# Fitting a nanobody to shikimate kinase

Polar groups at a protein interface give up contact with water and need new partners, while nonpolar groups need a close fit. This site on shikimate kinase from an Oscillospiraceae bacterium posed both problems, since its helices and loops mix charged side chains, hydrophobic side chains and exposed backbone. All structures and binding outcomes here were computed, and none was measured.

Target sequence: MKNIILIGMPGCGKTTIGKALARRLGREFIDSDTVFEETVYPNISKYFAEKGENEFRREETAILQRLAGKSGCIIATGGGVVERCENKDILRKGGIVVFVNRSPEDIARDVDTSNRPLLAEGRERIFRLFENRIEKYNDFCNIKIENNSTLEELCEKIINEVNSFNG

Starting nanobody (VHH) sequence: EVQLVESGGGLVQPGGSLRLSCAASEFVVGYNYMSWVRQAPGKGLEWVSYISGGDGSTNYADSVKGRFTISRDNSKNTLYLQMNSLRAEDTASYYCARYPHDSYGFEVWGQGTLVTVSS

The two are predicted to dock like this:
């Protein structure tokens, strides 16, 4: 049974959708960032801040290789897994890669209403990050899903697309 | 523990200059996306400038462009804001901040340093 691997921007809904899929399908849900914090260093933000992006991406790739060896899991990944091109083959061999696409406007709206107000610069970062990554997400994925409907509808669409893709 | 300590604020006349410093501990300034933000009395936070990790690309709010310069000294692990041609509307508490990796909004920021521009 192949894994379902979720990719997409931070704030696109990967964790929420992944947990809902796991409940519906009776499968284990795994968050690669949680695995990083359990096995490498207990605080990703601190690790990145102290060791830099290259060291973080190296450890992230190692985690993805380990998770790709599992079966029947729903795996949510970090927003930046597409920044290392070698991760493409790792994820595609590990399962069906689903890009959860959410508009940068919607992401900005949700972040701005959270406990941490979004400044104008933070909004610009969302749009810049989207521009830099959208083609990478499209390249990595087997299935692209627009996150513009209810959670229930999204889960049903993902399940239908995954079933059609693999038989 | 992670700390950002701002200094260099004070009272200055319009048209004057100040250089703010932000000493960082427990992380590397040069790896991180760093910003200056300010808060005028009775107002909300306003972003001033950023410098990116890695290549050091910079950007500025329109209100300060051409007058302020963000920089860093990686050997001292310190962020700077050179403020020239100061105006009364630049009066604020100034904070340096670190944005989190691959996320949005501030994660770590200092206690601030007060800049008062008054004749």
């Amino acid at each position: 049974m192949k894994n379902i691997i979720l990719i997409g921007m931070p704030g696109c809904g990967k964790t929420t959708i992944g947990k809902a899929l796991a409940r519906r399908l009776g499968r284990e849900f795994i968050d690669s960032d949680t695995v990083f914090e359990e096995t490498v260093y207990p605080n990703i933000s601190k690790y990145f801040a102290e060791k830099g992006e290259n060291e973080f991406r190296r450890e992230e790739t190692a985690i993805l290789q380990r998770l790709a060896g599992k079966s029947g899991c729903i795996i949510a990944t970090g927003g930046g897994v597409v920044e290392r091109c070698e991760n493409k083959d790792i994820l595609r061999k590990g399962g069906i890669v689903v890009f959860v696409n959410r508009s940068p406007e919607d992401i900005a709206r949700d972040v701005d209403t959270s406990n941490r107000p979004l400044l104008a610069e933070g909004r610009e970062r969302i749009f810049r990050l989207f521009e830099n990554r959208i083609e990478k997400y499209n390249d990595f994925c087997n299935i692209k899903i627009e996150n513009n409907s209810t959670l229930e509808e999204l889960c049903e669409k993902i399940i239908n697309e995954v079933n059609s893709f693999n038989g | 523990e992670v700390q950002l300590v701002e200094s260099g604020g004070g009272l200055v006349q319009p048209g004057g200059s100040l250089r703010l410093s932000c000493a960082a501990s427990e992380f590397v300034v040069g790896y991180n996306y760093m910003s200056w933000v300010r808060q005028a009395p009775g107002k909300g936070l306003e972003w001033v400038s950023y410098i990116s990790g890695g290549d050091g690309s910079t950007n500025y709010a329109d209100s300060v462009k051409g007058r302020f310069t963000i920089s860093r000294d990686n050997s001292k692990n310190t962020l700077y804001l050179q403020m020239n041609s100061l105006r009364a509307e630049d009066t604020a508490s100034y904070y340096c901040a670190r944005y989190p990796h691959d996320s949005y909004g501030f994660e770590v920021w200092g206690q601030g340093t007060l800049v008062t521009v008054s004749s």

Numbering runs sequentially along each chain rather than by an antibody scheme. Every mutation was made in the binder, and each round was compared with the parent sequence, meaning the best design up to that point.

## Round 1: F27Y and Y50D

Modeling suggested that F27Y with Y50D loosened binding relative to the parent sequence. In the parent, F27 in CDR1 rested against target A49, while Y50 in CDR2 lay against target E121 and hydrogen-bonded to target R128.

The variant could not be placed reliably, so its contacts were unknown. An aspartate near target E121 may have been repelled, but neither mutation was isolated. Both were discarded.

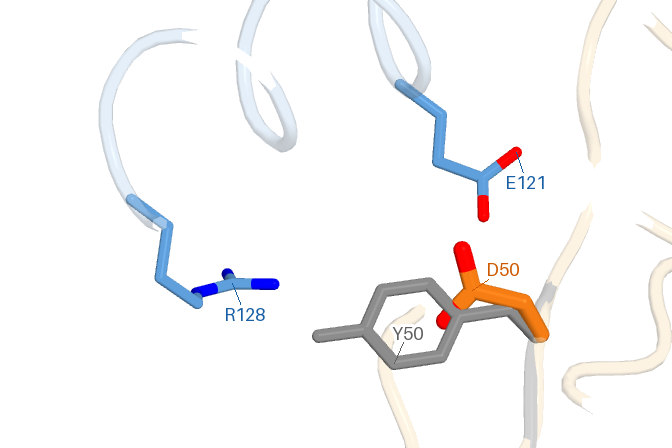
Y50D, overlaid on the parent's pose near target E121 and R128, with the old side chain gray, the new one orange and target residues blue. In every panel, a dashed line is a polar contact in that particular model; only those that persist from model to model count as bonds in the text.

## Round 2: D102H

Swapped into the parent sequence, D102H impaired predicted binding. D102 in CDR3 had hydrogen-bonded to the backbone of target G79 and G80 and formed a salt bridge with target R133.

A compact carboxylate suits both backbone amides and arginine, and the larger, mostly neutral histidine probably could not replace it. No dependable pose was available to check this, and aspartate stayed.

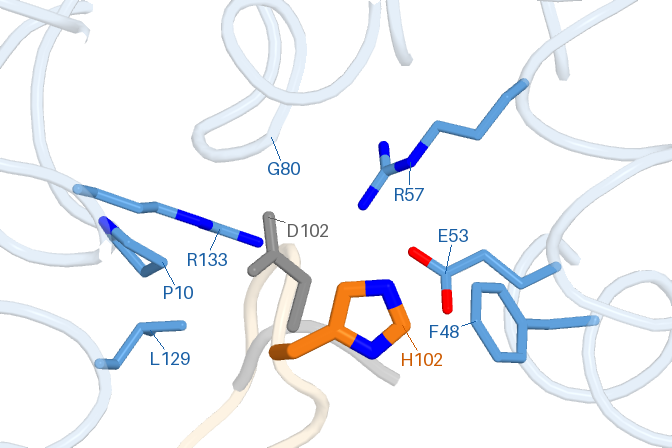
D102H with target P10, F48, E53, R57, G80, L129 and R133.

## Round 3: D102I and E107T

Given D102I and E107T, computed binding dropped. Isoleucine removed the carboxylate that had engaged target G79, G80 and R133, and threonine shortened the CDR3 side chain that had hydrogen-bonded to target S45. Either loss could have mattered, but the modeled complex was too uncertain to interpret. The parent was kept.

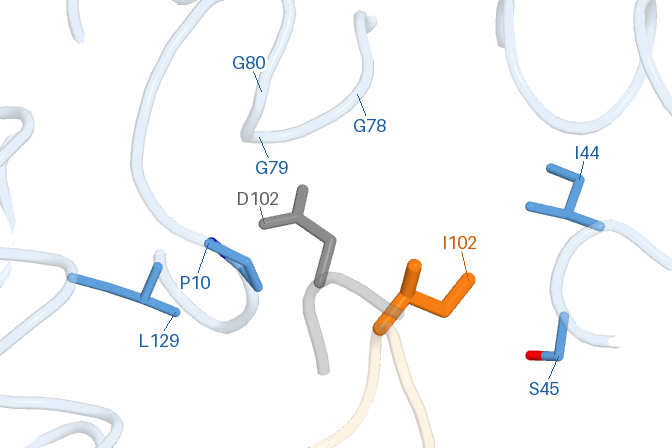
D102I with target P10, I44, S45, G78, G79, G80 and L129.

## Round 4: S52E

Grafting S52E onto the parent sequence greatly improved its predicted grip. S52 in CDR2 had lacked a consistent partner, whereas glutamate formed a salt bridge with target R128.

The added reach and negative charge probably explained the gain, which came even though binder Y99 lost its hydrogen bond and packing with target E121. S52E was carried forward.

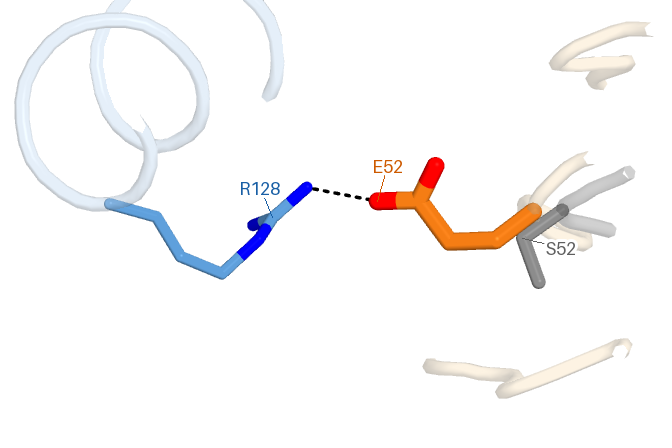
S52E with target R128.

## Round 5: S103G and G105K

The modeled grip of the variant carrying S103G and G105K tightened. In CDR3, S103 had hydrogen-bonded to target R116, while the new glycine bonded through its backbone to target R125. G105 had only grazed target R116 and L118, but lysine lay against target V111 and hydrogen-bonded to its backbone.

Elsewhere, binder N59 gained a hydrogen bond to target E124, as did the backbone of binder P100 to target R125. Binder Y99 returned to target E121, and binder W47 left target L119. Glycine may have let the loop resettle while lysine added reach, though their contributions could not be separated. Both joined the parent.

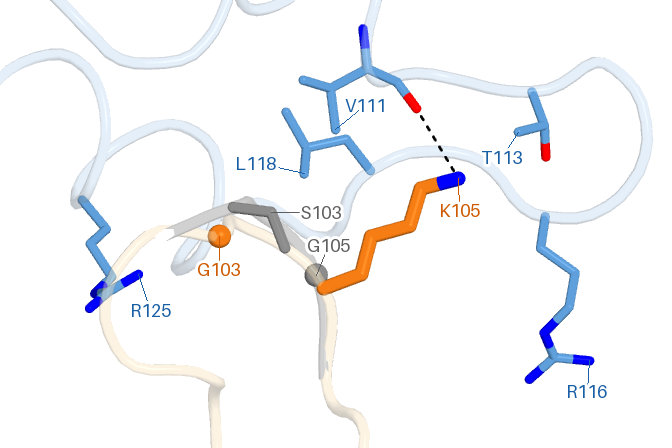
G105K and S103G with target V111, T113, R116, L118 and R125.

## Round 6: E107H

The modeled complex suggested that E107H loosened binding severely. Glutamate had hydrogen-bonded to S45 on a target helix, and histidine found no lasting partner. Binder R98 also lost contact with target A49, although binder H101 gained contact with target I44.

The serine hydroxyl seemed better served by a flexible, charged acceptor than by a ring. Glutamate was retained.

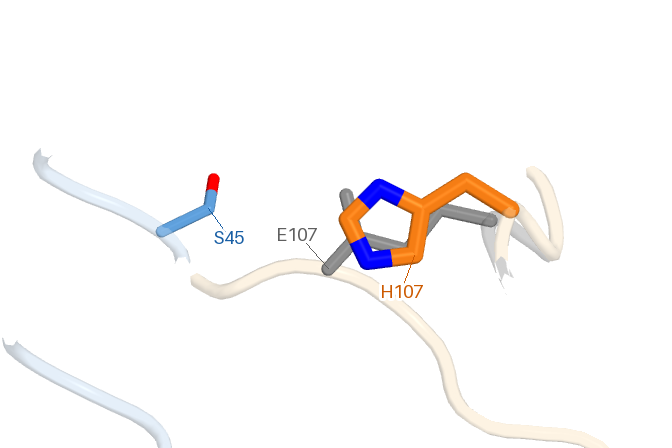
E107H with target S45.

## Round 7: Y33G and Y104L

Introduced together, Y33G and Y104L sharply impaired predicted binding. Y33 in CDR1 had leaned on target R125. Y104 in CDR3 had nestled among target P10, I107, V111 and I126, hydrogen-bonding to the proline's backbone.

Removing both rings plausibly left space unfilled, but no trustworthy pose emerged and neither mutation could be blamed alone. Neither was kept.

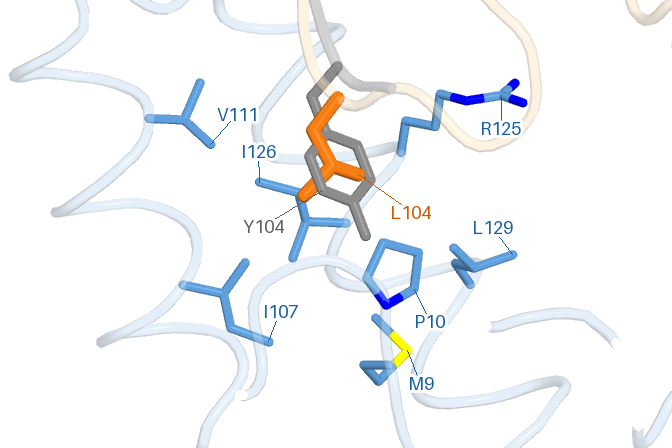
Y104L with target M9, P10, I107, V111, R125, I126 and L129.

## Round 8: Y31N

With Y31N, computed binding fell steeply. This CDR1 tyrosine had lain across target E50, K51 and G52, where a helix gives way to a loop. Asparagine hydrogen-bonded to the backbone of target E50 but packed only against G52.

The new bond apparently could not repay the loss of a broad ring surface, and tyrosine stayed.

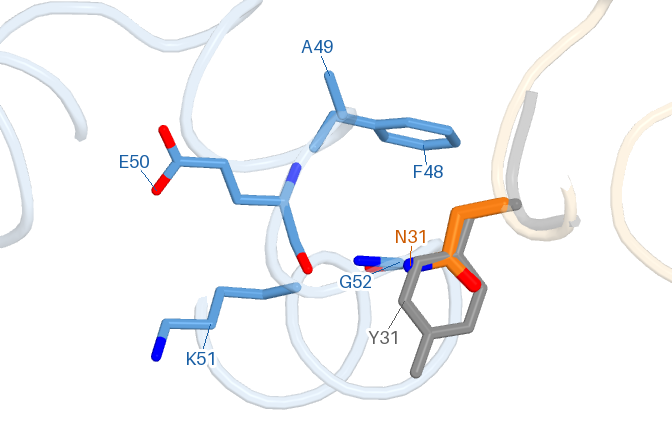
Y31N with target F48, A49, E50, K51 and G52.

## Round 9: Y50Q and D102S

Placing Y50Q and D102S in the parent sequence loosened its predicted grip. Binder Y50 had packed against and hydrogen-bonded to target R128, whereas glutamine touched target E121 instead. Binder D102 had contacted target P10 and paired with target R133, whereas serine merely brushed the proline.

Hydrogen bonds from binder N59 and H101 to target E124 and R125, respectively, also vanished. Binder Y104 left target V111, while binder H101 reached target I44. Lost polar pairing was a plausible cause, arising from either mutation or both, and the parent stood.

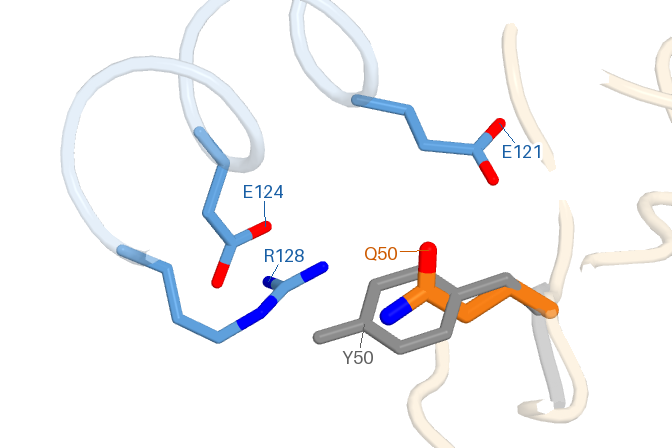
Y50Q with target E121, E124 and R128.

## Round 10: N32M and K105R

The computed grip of the variant with N32M and K105R neither tightened nor loosened appreciably. In CDR1, methionine gave up asparagine's hydrogen bond to the backbone of target A49 but extended its packing to target F48. Arginine kept lysine's contacts with target V111 and added hydrogen bonds to target S114 and the backbone of target R116.

It also lay against that target arginine, bringing like charges together, and binder R98 lost target A49. Gains and costs may have canceled. The parent was unchanged.

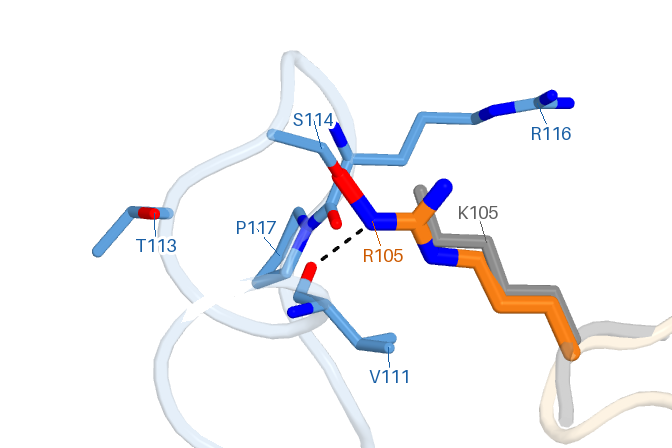
K105R with target V111, T113, S114, R116 and P117.

## Round 11: P100D and H101M

Modeling indicated that P100D with H101M tightened binding. In CDR3, H101 had contacted target F48 and F56, and methionine reached these plus target I44. Both mutated positions lost their backbone hydrogen bonds to target R125, leaving D100 without a stable contact.

Packing shifted elsewhere: binder W47 regained target L119, binder Y104 reached target L129, and binder Y50 moved from target R128 to R125. Binder R98 left target A49, and binder K105 lost its hydrogen bond to target V111.

Flexible, nonpolar methionine plausibly suited the hydrophobic patch, but replacing proline could also have relaxed the loop. The pair was carried forward with the credit undivided.

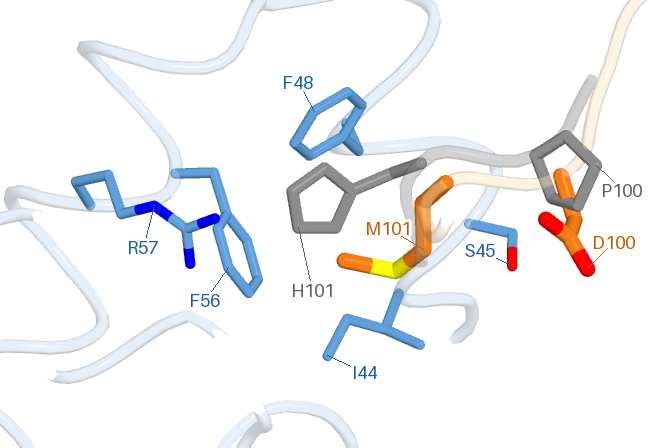
H101M and P100D with target I44, S45, F48, F56 and R57.

## Round 12: F27Y and F106L

Swapped into the parent sequence, F27Y and F106L weakened predicted binding. Either ring at binder position 27 rested on target A49. F106 in CDR3 had pressed against target L119, while leucine only skimmed target R116, L119 and E121. Binder E26 gained a salt bridge with target K46 but also approached the like-charged target E50.

Poorer packing by leucine was a reasonable explanation, although F27Y had also been part of the unfavorable pair in round 1. Both were dropped.

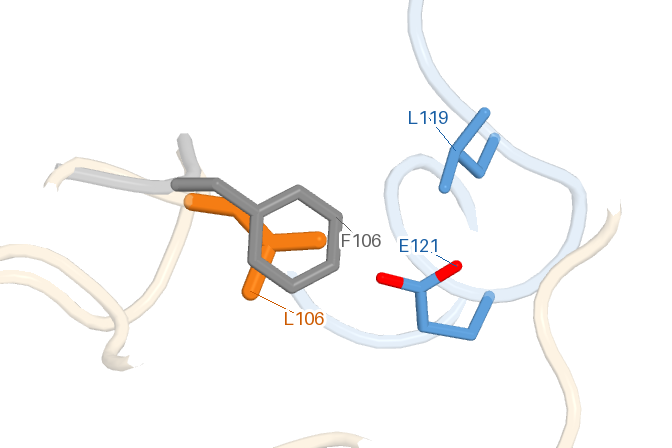
F106L with target L119 and E121.

## Round 13: Y33V

Given Y33V, predicted binding rose. Valine preserved tyrosine's contact with target R125, and binder E52 gained a salt bridge to that arginine, while binder Y104 lost contact with target I107.

The smaller side chain may have made room for the charges to meet, helping a neighbor more than its own contact. Y33V entered the parent sequence.

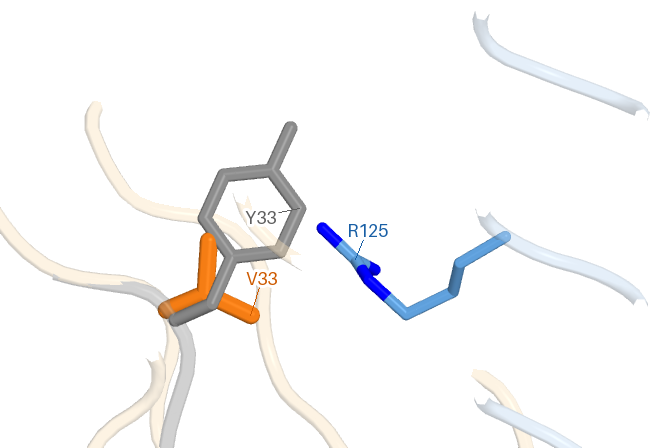
Y33V with target R125.

## Round 14: Y104F

Grafting Y104F onto the parent sequence left its modeled grip about the same. Phenylalanine lost the hydrogen bond to the backbone of target P10 but still packed against target P10, I126 and L129. This suggested that the ring mattered more than the hydroxyl in these nonpolar surroundings. The parent kept tyrosine.

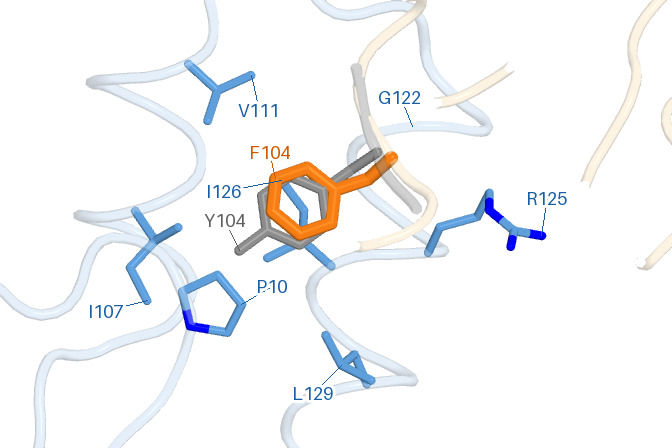
Y104F with target P10, I107, V111, G122, R125, I126 and L129.

## Round 15: R98Y and E107H

The predicted grip of the variant bearing R98Y and E107H loosened drastically. In the parent's CDR3, R98 hardly reached target A49, while E107 hydrogen-bonded to target S45.

The variant had no reliable placement. Since E107H alone had been very costly in round 6, it may have sufficed here, leaving the effect of R98Y unknown. Neither was adopted.

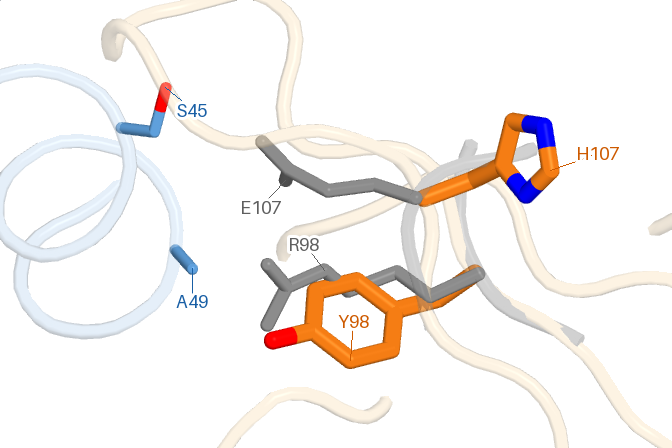
E107H and R98Y, overlaid on the parent's pose, with target S45 and A49.

## Round 16: N32W

The modeled complex suggested that N32W greatly loosened binding. Asparagine had touched target A49 and hydrogen-bonded to its backbone, whereas tryptophan packed against target F48 and A49 without that bond.

Methionine had made the same trade in round 10, alongside K105R, with little net effect, so the contacts alone did not explain this result. The rigid bulk of tryptophan may have fitted poorly. Asparagine stayed.

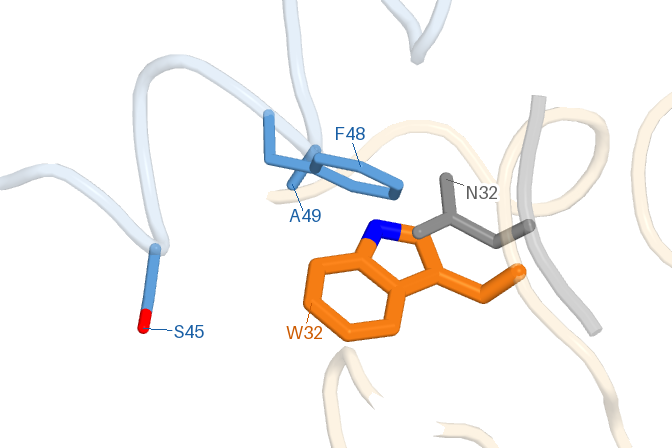
N32W with target S45, F48 and A49.

## Round 17: Y31Q and E107G

Introduced into the parent sequence, Y31Q and E107G severely impaired computed binding. Glutamine kept tyrosine's contact with target G52 but lost E50 and K51, and glycine lost the hydrogen bond to target S45. The backbone bond between binder V28 and target A49 also disappeared, although binder Y104 gained contact with target G122.

Both positions had been sensitive when mutated alone, so both probably contributed. The parent was retained.

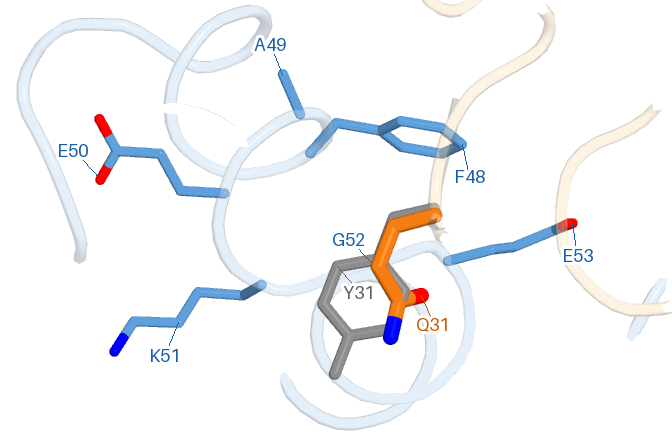
Y31Q with target F48, A49, E50, K51, G52 and E53.

## Round 18: Y31H

With Y31H, predicted binding stayed roughly level. Histidine lost tyrosine's packing against target E50 but still covered target K51 and G52, and it hydrogen-bonded to the target backbone at E50 and G52.

Set beside asparagine and glutamine, this suggested that a flat aromatic ring was the useful feature. The parent kept tyrosine.

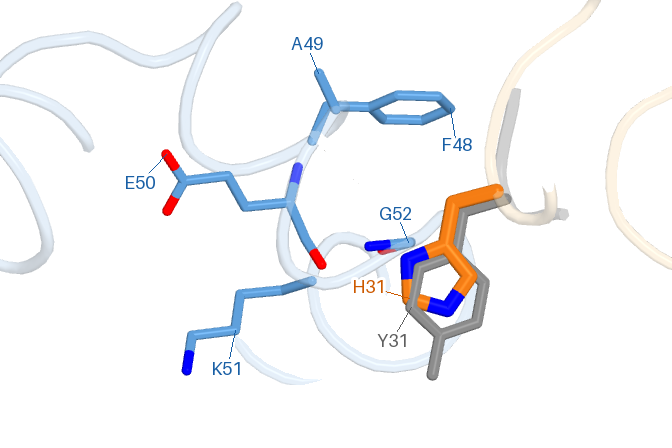
Y31H with target F48, A49, E50, K51 and G52.

## What this target wants from a binder

The best design was the one from round 13, carrying Y33V, S52E, P100D, H101M, S103G and G105K. It was predicted to bind far better than the start, with a confidently modeled interface.

Final sequence: EVQLVESGGGLVQPGGSLRLSCAASEFVVGYNVMSWVRQAPGKGLEWVSYIEGGDGSTNYADSVKGRFTISRDNSKNTLYLQMNSLRAEDTASYYCARYDMDGYKFEVWGQGTLVTVSS

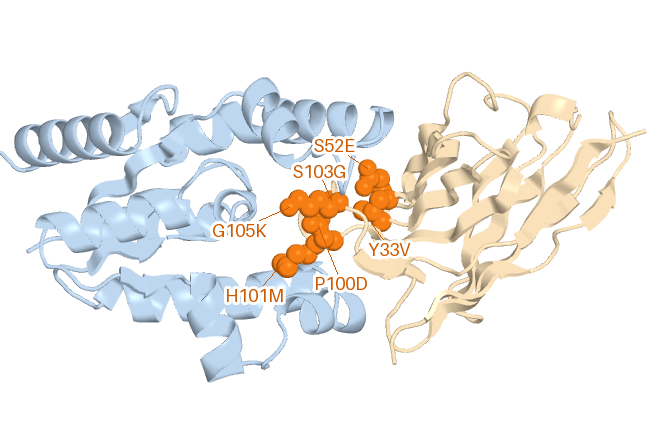
The whole final complex, with the target pale blue, the binder pale orange and side chains that differ from the start as orange spheres.

Along target S45 to G52, the predictions favored glutamate at binder position 107 as a hydrogen-bond acceptor, a ring at 31 and a modestly sized residue such as asparagine at 32. Near target R125 and R128, they favored glutamate at binder position 52 and valine at 33, with tyrosine retained at 50.

For the nonpolar surfaces, they favored an aromatic ring at binder position 104, against target P10, I126 and L129. Binder M101 against target I44, F48 and F56, and binder F106 against target L119, were supported only by paired mutations, as were binder D100, G103 and K105. Aspartate remained preferred at binder position 102, although its final contact with target P10 did not explain why.

The predictions argued against small amides at binder position 31, tryptophan at 32, replacing the acids at 102 or 107, and stripping the rings from 33 and 104 together. An added hydrogen bond was no guarantee of better predicted binding when it came at the expense of packing.